# Mutating an antibody Fv against a stress-response A/B barrel protein

The target was a stress-response A/B barrel domain-containing protein from Pseudomonadota.

Target sequence: MIRHIVFFTAQRREDVETIRLSLSRLGDIPHSLAFEVVANAKVDPLGNDIDVVVYGEFADEAALAAYKAHPIYDETTRRVRPLRELRYSADFRSTLR

Starting Fv: VH: EVQLVQSGAEVKKPGESLKISCKGSGYNSAIHWIGWVRQMPGKGLEWMGYIFLTNSYTRYSEKFKVQVTISADKSISTAYLQWSSLKASDTAMYYCARQKKLDSGYTVMDVWGQGTLVTVSS VL: DIVMTQTPLSLSVTPGQPASISCRSSQSLLDFDGINLLHWYLQKPGQSPQLLIYEGSNRASGVPDRFSGSGSGTDFTLKISRVEAEDVGVYYCMQDMEEPYTFGQGTKVEIK

Predicted complex (target, then binder):
């Protein structure tokens, strides 16, 4: 199982909810086993600047590649890029399951 | 190696139906899209829409949304452009193009079919 | 819709001389990461279009280095440093910043 995590910051505070809603369309893409887009609770006092978190679980690399290749992914990228500042992502195999 | 092969030229009358094809080879069609572009005689290029072959997700230019249907058969890596009732104003060259994902995360039409000339005359 | 305006619409060039084609968009094509969603195509006589330059300045595979793209935002330029006979055809700029994706009206390049 691959865990896919993407962190976003907004250029402007008023755009955080628009970014979250736009990214939520990624949940309409088939290929994930679990998927959510949530606002950061901002409880950690160290470097806690992330506004929106995308979390997805995929069975394998092929499922993740098909998810990233889907036109909704490109459409979402084009909508979010003018609004977000930073984007960081990680993909890893979980040792928990 | 990467190729898009389109169906041959068509001569039709107004009111007839038509379905033209675009078959891809030499790449993984499951993770690439096919766009359609019209070129009227002596004119420039017009984007019509695209399709993702794996699940037939489609987007249309509003200009063409009612005029044509874009569809696919993923089992043979083929996209289609279809008219239910042709008009003389549909006379044009029609291209398909593969949209390839770039390192930026965006896509671009990088490989084009040879074109299908459609002539509609009474 | 984003309007793409090319100038000139026609260009006659002596072989070995440079050529320059301008493309202007009605809206900025620059994203936050500094990527311009502007591409250049060449349609040679009797052929389908071929990609020359993508995202403002990157040459597509197999495109000679005499072709270069520059500009950002709303104003873009395609340059051919030394025009050859095989460069004749119609050049199009194209944006895919937002749907509907749109092309410029084309610039016909001829050898004189």
């Amino acid at each position: 199982m691959i865990r896919h995590i993407v962190f976003f910051t907004a250029q402007r505070r008023e755009d955080v909810e628009t970014i979250r809603l736009s990214l939520s369309r990624l949940g309409d893409i088939p290929h994930s086993l679990a998927f959510e887009v949530v606002a950061n609770a901002k409880v950690d006092p160290l470097g806690n600047d992330i506004d929106v978190v995308v979390y997805g679980e995929f069975a394998d690399e092929a499922a993740l590649a098909a998810y990233k290749a889907h036109p909704i992914y490109d459409e979402t990228t084009r909508r979010v890029r003018p609004l977000r500042e930073l984007r960081y992502s990680a993909d890893f195999r979980s040792t928990l399951r | 190696e990467v190729q898009l092969v389109q169906s041959g030229a068509e001569v039709k009358k107004p009111g007839e139906s038509l379905k033209i094809s675009c078959k891809g080879s030499g790449y993984n069609s499951a993770i690439h899209w096919i766009g359609w572009v019209r070129q009227m005689p002596g004119k420039g290029l017009e984007w019509m829409g695209y399709i993702f072959l794996t699940n037939s997700y489609t987007r249309y230019s509003e200009k063409f949304k009612v005029q044509v249907t874009i569809s696919a058969d993923k089992s043979i890596s083929t996209a289609y452009l279809q008219w239910s009732s042709l008009k003389a104003s549909d006379t044009a060259m029609y291209y398909c193009a593969r949209q390839k994902k770039l390192d930026s995360g965006y896509t671009v039409m990088d490989v084009w079919g040879q074109g299908t000339l459609v002539t509609v005359s009474s | 819709d984003i309007v793409m305006t090319q100038t000139p619409l026609s260009l006659s060039v002596t072989p070995g001389q440079p050529a320059s084609i301008s493309c202007r968009s009605s809206q900025s094509l620059l994203d936050f990461d500094g990527i311009n969603l502007l591409h250049w195509y060449l349609q040679k006589p009797g052929q389908s279009p071929q990609l020359l330059i993508y995202e403002g300045s990157n040459r597509a595979s197999g495109v000679p280095d005499r072709f270069s793209g520059s500009g950002s935002g709303t104003d873009f330029t395609l340059k051919i440093s030394r025009v050859e006979a095989e460069d004749v055809g119609v050049y199009y700029c194209m944006q895919d910043m937002e749907e509907p994706y749109t092309f410029g009206q084309g610039t016909k390049v001829e050898i004189k």

Nothing was measured in the laboratory: all structures and effects on binding below were a model's predictions.

## Trial 1: L:M97L

Leucine replaced L:Met97, a CDR-L3 residue that only grazed the target's Arg78. (H: and L: mark the binder's heavy and light chains, target residues have no prefix, and numbering is sequential along each chain.)

The mutation was strongly disfavored by the calculation, and the starting design remained the running best. No reliable bound arrangement emerged. Branched leucine may have fitted poorly where flexible methionine could adapt, but so slight a contact did not explain so large a loss.

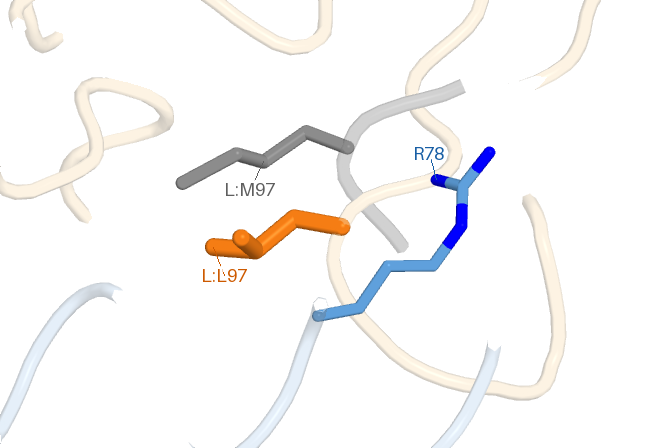
L:M97L beside Arg78, with the old side chain in gray, the new one in orange and the target in blue. Here and below, any dashes link polar atoms that lie close in one sampled model; a bond that most other predictions lack is treated as absent in the text.

## Trial 2: L:Y101E

L:Tyr101, also in CDR-L3, made glancing contact with Asp74 and Arg78 before it was changed to glutamate.

This variant scored below the running best and was dropped. Its placement on the target was uncertain. Possibly the new negative charge was unwelcome near Asp74, or the aromatic ring had supported the neighboring binder loops.

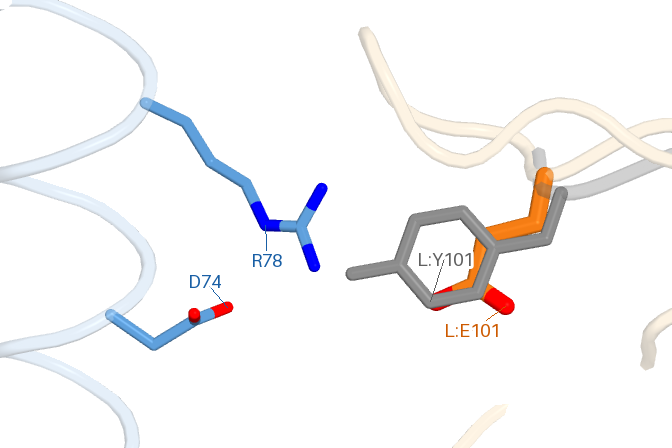
L:Y101E with the target's Asp74 and Arg78.

## Trial 3: H:W33A

In CDR-H1, H:Trp33 rested against Pro71 and Asp74. Mutation to alanine cut its side chain back to a methyl group.

The modelled interface deteriorated sharply, and tryptophan was retained. The variant could not be positioned with confidence. Removing the indole probably left a gap over Pro71 and Asp74 that alanine was too short to fill.

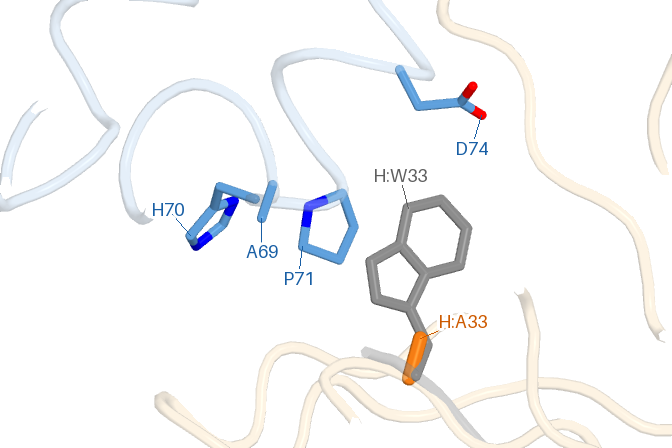
H:W33A laid onto the earlier design's pose, with the target's Ala69, His70, Pro71 and Asp74.

## Trial 4: L:D96E

L:Asp96 in CDR-L3 lay against Arg78, holding it through both a salt bridge and a backbone hydrogen bond. Glutamate kept the charge and added a methylene group.

The result was far inferior by the score and was discarded. No dependable complex was predicted. Since the charge was unchanged, geometry was the likely cause: the longer side chain may not have fitted while the backbone stayed close to Arg78.

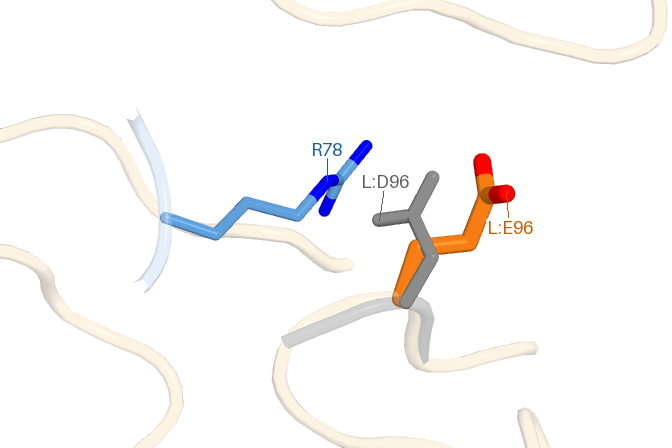
L:D96E superimposed on the earlier design's pose, next to the target's Arg78.

## Trial 5: H:Y50R

Arginine took the place of H:Tyr50 in CDR-H2, which contacted Pro71 and hydrogen-bonded to Glu75.

The calculation heavily disfavored the mutation, so the starting design still stood. The binding mode was left unresolved. Although arginine could in principle pair with Glu75, it may have been a poor substitute for a ring against Pro71, and it may also have repelled nearby H:Arg59.

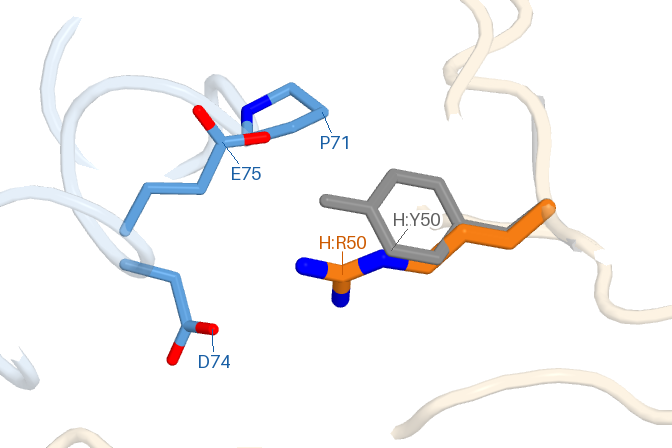
H:Y50R placed on the earlier design's pose, with the target's Pro71, Asp74 and Glu75.

## Trial 6: H:N55D

H:Asn55 in CDR-H2 formed a hydrogen bond to His70. It became aspartate, which has nearly the same shape but carries a negative charge.

The modelled interface improved, and H:N55D entered the running best. Aspartate kept the His70 bond and also touched Pro30. Elsewhere, H:Ile31 reached Ala65, L:Phe32 traded Gln11 for Pro82, and the L:Met97 backbone bonded to Arg78. Glu75 lost its hydrogen bond from H:Tyr50 and its close packing with H:Arg59. A carboxylate was plausibly a better acceptor for histidine than an amide, though the wider adjustments may have contributed.

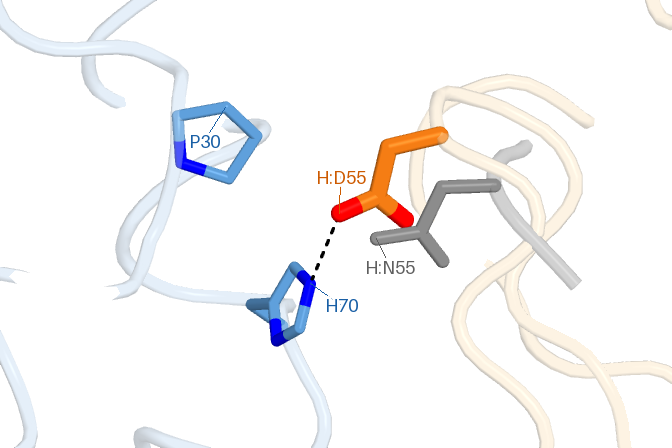
H:N55D with the target's Pro30 and His70.

## Trial 7: H:Y57F

The ring of H:Tyr57 in CDR-H2 covered His70, Pro71 and Ile72, and the residue hydrogen-bonded to Glu75. Phenylalanine removed only the hydroxyl.

This design scored above the running best and replaced it, now carrying H:N55D+H:Y57F. The ring covered the same residues without the Glu75 bond, while H:Asp55 gained packing and a hydrogen bond with His31. An exposed hydrogen bond competes with water and often contributes little, and giving this one up may have let the loop settle toward His31.

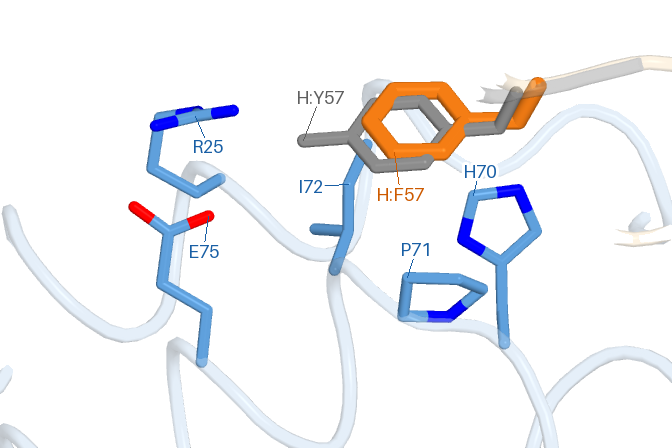
H:Y57F among the target's Arg25, His70, Pro71, Ile72 and Glu75.

## Trial 8: H:W33R

By now H:Trp33 donated a hydrogen bond to the Ala69 backbone as well as lying against Pro71 and Asp74. It was mutated to arginine.

The two designs scored about level, and the running best kept tryptophan. Arginine preserved the Pro71 contact and made a salt bridge with Asp74, but lacked the Ala69 bond. Arg81 gained contact with L:Phe32 while losing its polar links to H:Ser104, H:Tyr106 and L:Asp31. Gains and losses apparently cancelled. Together with the alanine result, this suggested that the position needed reach more than aromaticity.

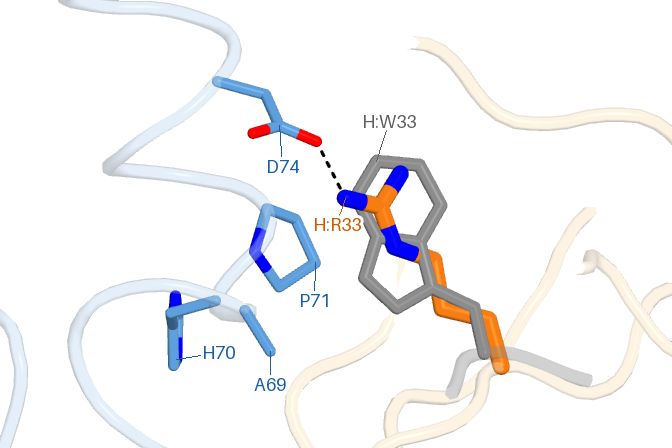
H:W33R facing the target's Ala69, His70, Pro71 and Asp74.

## Trial 9: H:F57T

Small, polar threonine was substituted for H:Phe57, which spanned His70, Pro71 and Ile72.

The variant was inferior by the score and was set aside. Threonine still touched His70 and Pro71 and added a hydrogen bond to His70, but no longer reached Ile72. L:Phe32 picked up Gln11 and Arg81. These additions seemingly could not repay the loss of a broad nonpolar surface.

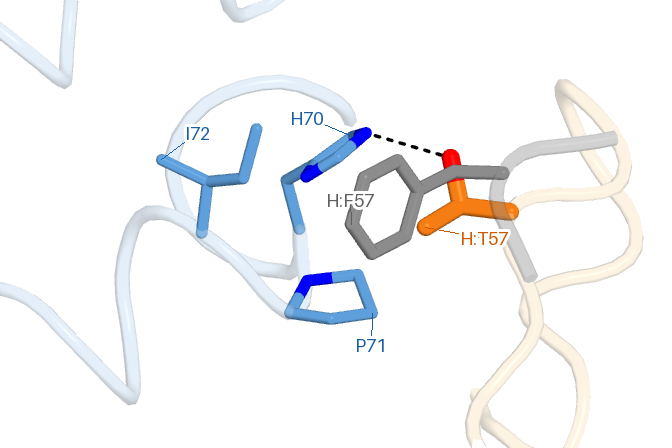
H:F57T against the target's His70, Pro71 and Ile72.

## Trial 10: H:F52L

H:Phe52 in CDR-H2 lay across Ala66, Ala69, His70 and Pro71. Its replacement, leucine, was also hydrophobic but smaller and not flat.

The design fell far below the running best, which stayed unchanged. Leucine contacted His70 and Pro71 but neither alanine, and H:Asp55 lost its contacts with Pro30 and His31, although L:Phe32 gained Arg81. Alanines leave a shallow helix surface that suits a flat ring, and phenylalanine probably both covered that surface and positioned the rest of its loop.

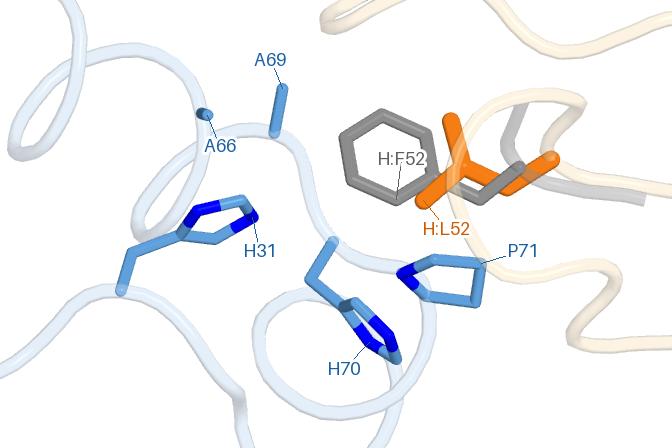
H:F52L with the target's His31, Ala66, Ala69, His70 and Pro71.

## Trial 11: H:R59K

H:Arg59 in CDR-H2 formed a salt bridge with Glu75. Lysine offered the same charge on a shorter side chain.

The calculation showed no clear preference, and arginine stayed. Lysine made no persistent contact with the target, which suggested that this salt bridge added little to predicted binding.

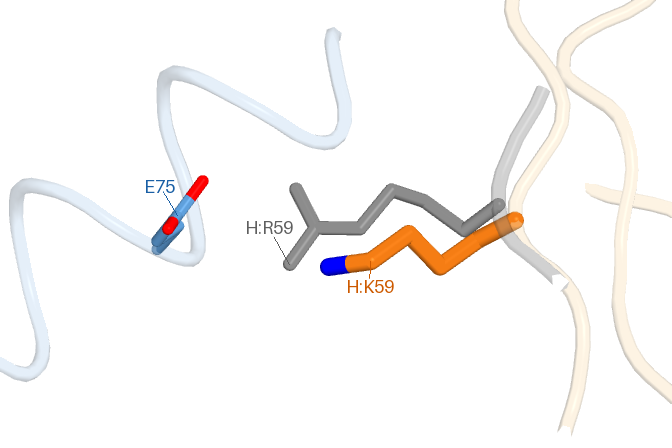
H:R59K near the target's Glu75.

## Trial 12: H:D55N

H:Asp55 touched Pro30 and His31 and hydrogen-bonded to both His31 and His70. This mutation restored the original asparagine, now alongside H:Phe57.

The modelled interface deteriorated greatly, so aspartate was kept. Asparagine held only the His70 bond. Also lost were the hydrogen bonds from H:Trp33 to Ala69 and from H:Tyr106 to Arg81, and the contact of H:Phe52 with Ala66. In exchange, L:Phe32 regained Gln11 and L:Asp96 its salt bridge with Arg78. The swap had now been made in both directions, and both results pointed to a carboxylate as the better partner for these histidines.

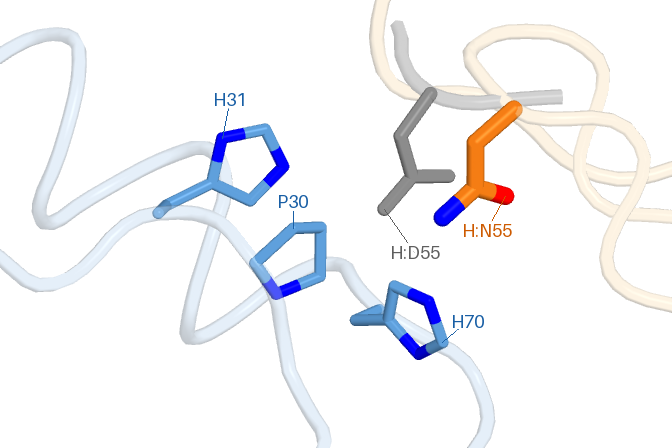
H:D55N beside the target's Pro30, His31 and His70.

## Trial 13: H:Y106E

In CDR-H3, H:Tyr106 leaned on Arg78 and hydrogen-bonded to Arg81. It was changed to glutamate.

The mutation was favored by the calculation and joined the running best. Glutamate formed a salt bridge with Arg78, though it also lay near the like-charged Asp74. Arg81 lost its bonds to this position and to the H:Ser104 backbone, as well as its salt bridge with L:Asp31, but gained contact with L:Phe32. Pairing with Arg78 presumably outweighed those losses and the repulsion.

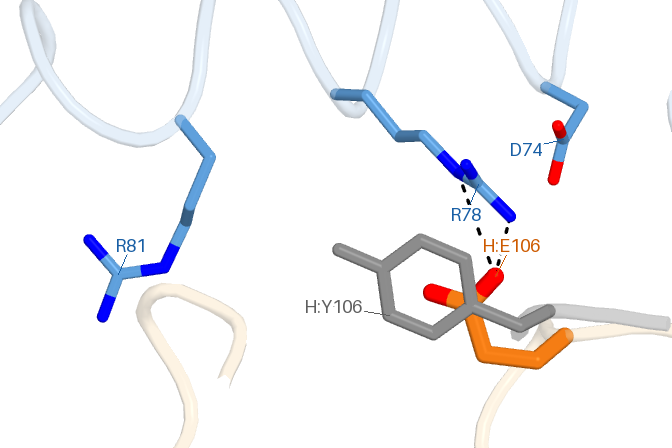
H:Y106E with the target's Asp74, Arg78 and Arg81.

## Trial 14: H:F57H

H:Phe57, still lying over His70, Pro71 and Ile72, was exchanged for histidine, a smaller and more polar ring.

The variant scored far below the running best and was not carried forward. No trustworthy bound structure was obtained, so the cause could only be inferred. Tyrosine, threonine and histidine had each trailed phenylalanine, consistent with a patch that preferred a large, wholly nonpolar side chain.

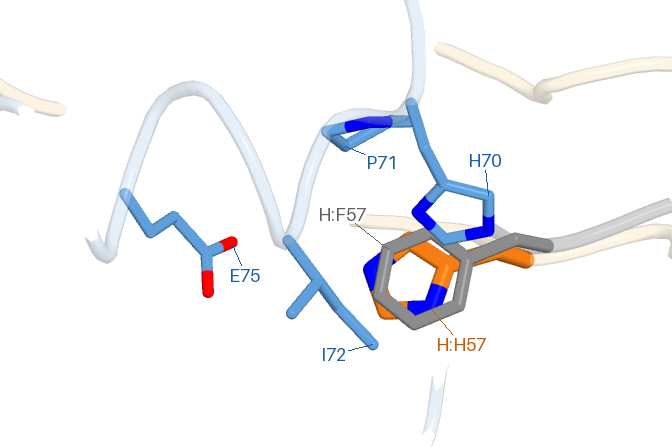
H:F57H with the target's His70, Pro71, Ile72 and Glu75.

## Trial 15: L:F32H

Histidine replaced L:Phe32, a CDR-L1 residue that sat against Arg81 and Pro82.

The calculation disfavored the change, and phenylalanine remained. Histidine touched the same residues, so the contacts alone did not explain the decline. Its polar ring may have been costlier to shield from water.

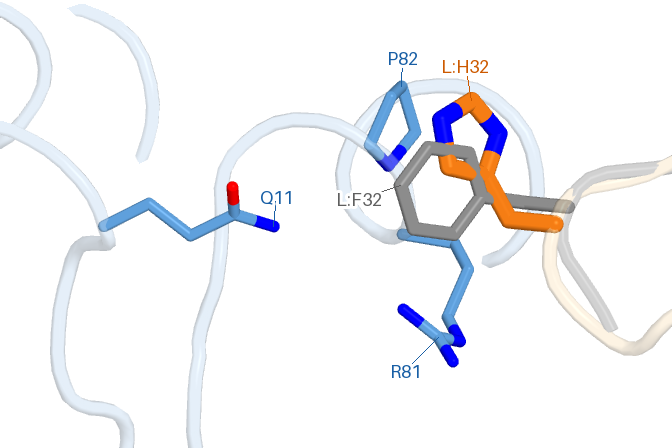
L:F32H near the target's Gln11, Arg81 and Pro82.

## The final design

The overall best was H:N55D+H:Y57F+H:Y106E. It was far superior to the starting design by the score, and its interface was predicted with moderate confidence.

Final Fv: VH: EVQLVQSGAEVKKPGESLKISCKGSGYNSAIHWIGWVRQMPGKGLEWMGYIFLTDSFTRYSEKFKVQVTISADKSISTAYLQWSSLKASDTAMYYCARQKKLDSGETVMDVWGQGTLVTVSS VL: DIVMTQTPLSLSVTPGQPASISCRSSQSLLDFDGINLLHWYLQKPGQSPQLLIYEGSNRASGVPDRFSGSGSGTDFTLKISRVEAEDVGVYYCMQDMEEPYTFGQGTKVEIK

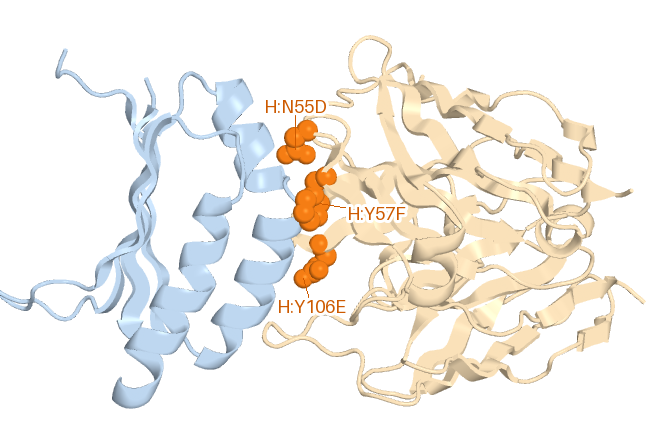
The whole final complex, with the target in pale blue, the binder in pale orange and the side chains from H:N55D+H:Y57F+H:Y106E as orange spheres.

## What the predictions favored for this target

The heavy chain carried the core of the modelled interface, over the target's surface from Ala65 to Asp74. There the predictions favored nonpolar rings at H:Phe52 and H:Phe57, tyrosine over arginine at H:Tyr50, and a side chain at H:Trp33 long enough to reach Pro71 and Asp74, with arginine an approximately equal alternative.

On either side of that core, they favored acidic residues: H:Asp55 facing His31 and His70, and H:Glu106 facing Arg78. In the light chain, they favored keeping the short L:Asp96 and flexible L:Met97, whose backbones bonded to Arg78, along with L:Tyr101 and the nonpolar ring of L:Phe32 against Arg81 and Pro82. Polar links to Glu75 appeared dispensable.

By these predictions, the changes to avoid were shrinking the side chains around Pro71, putting polar residues in place of H:Phe57 or L:Phe32, neutralizing H:Asp55, and making even the conservative-looking CDR-L3 swaps tried beside Arg78.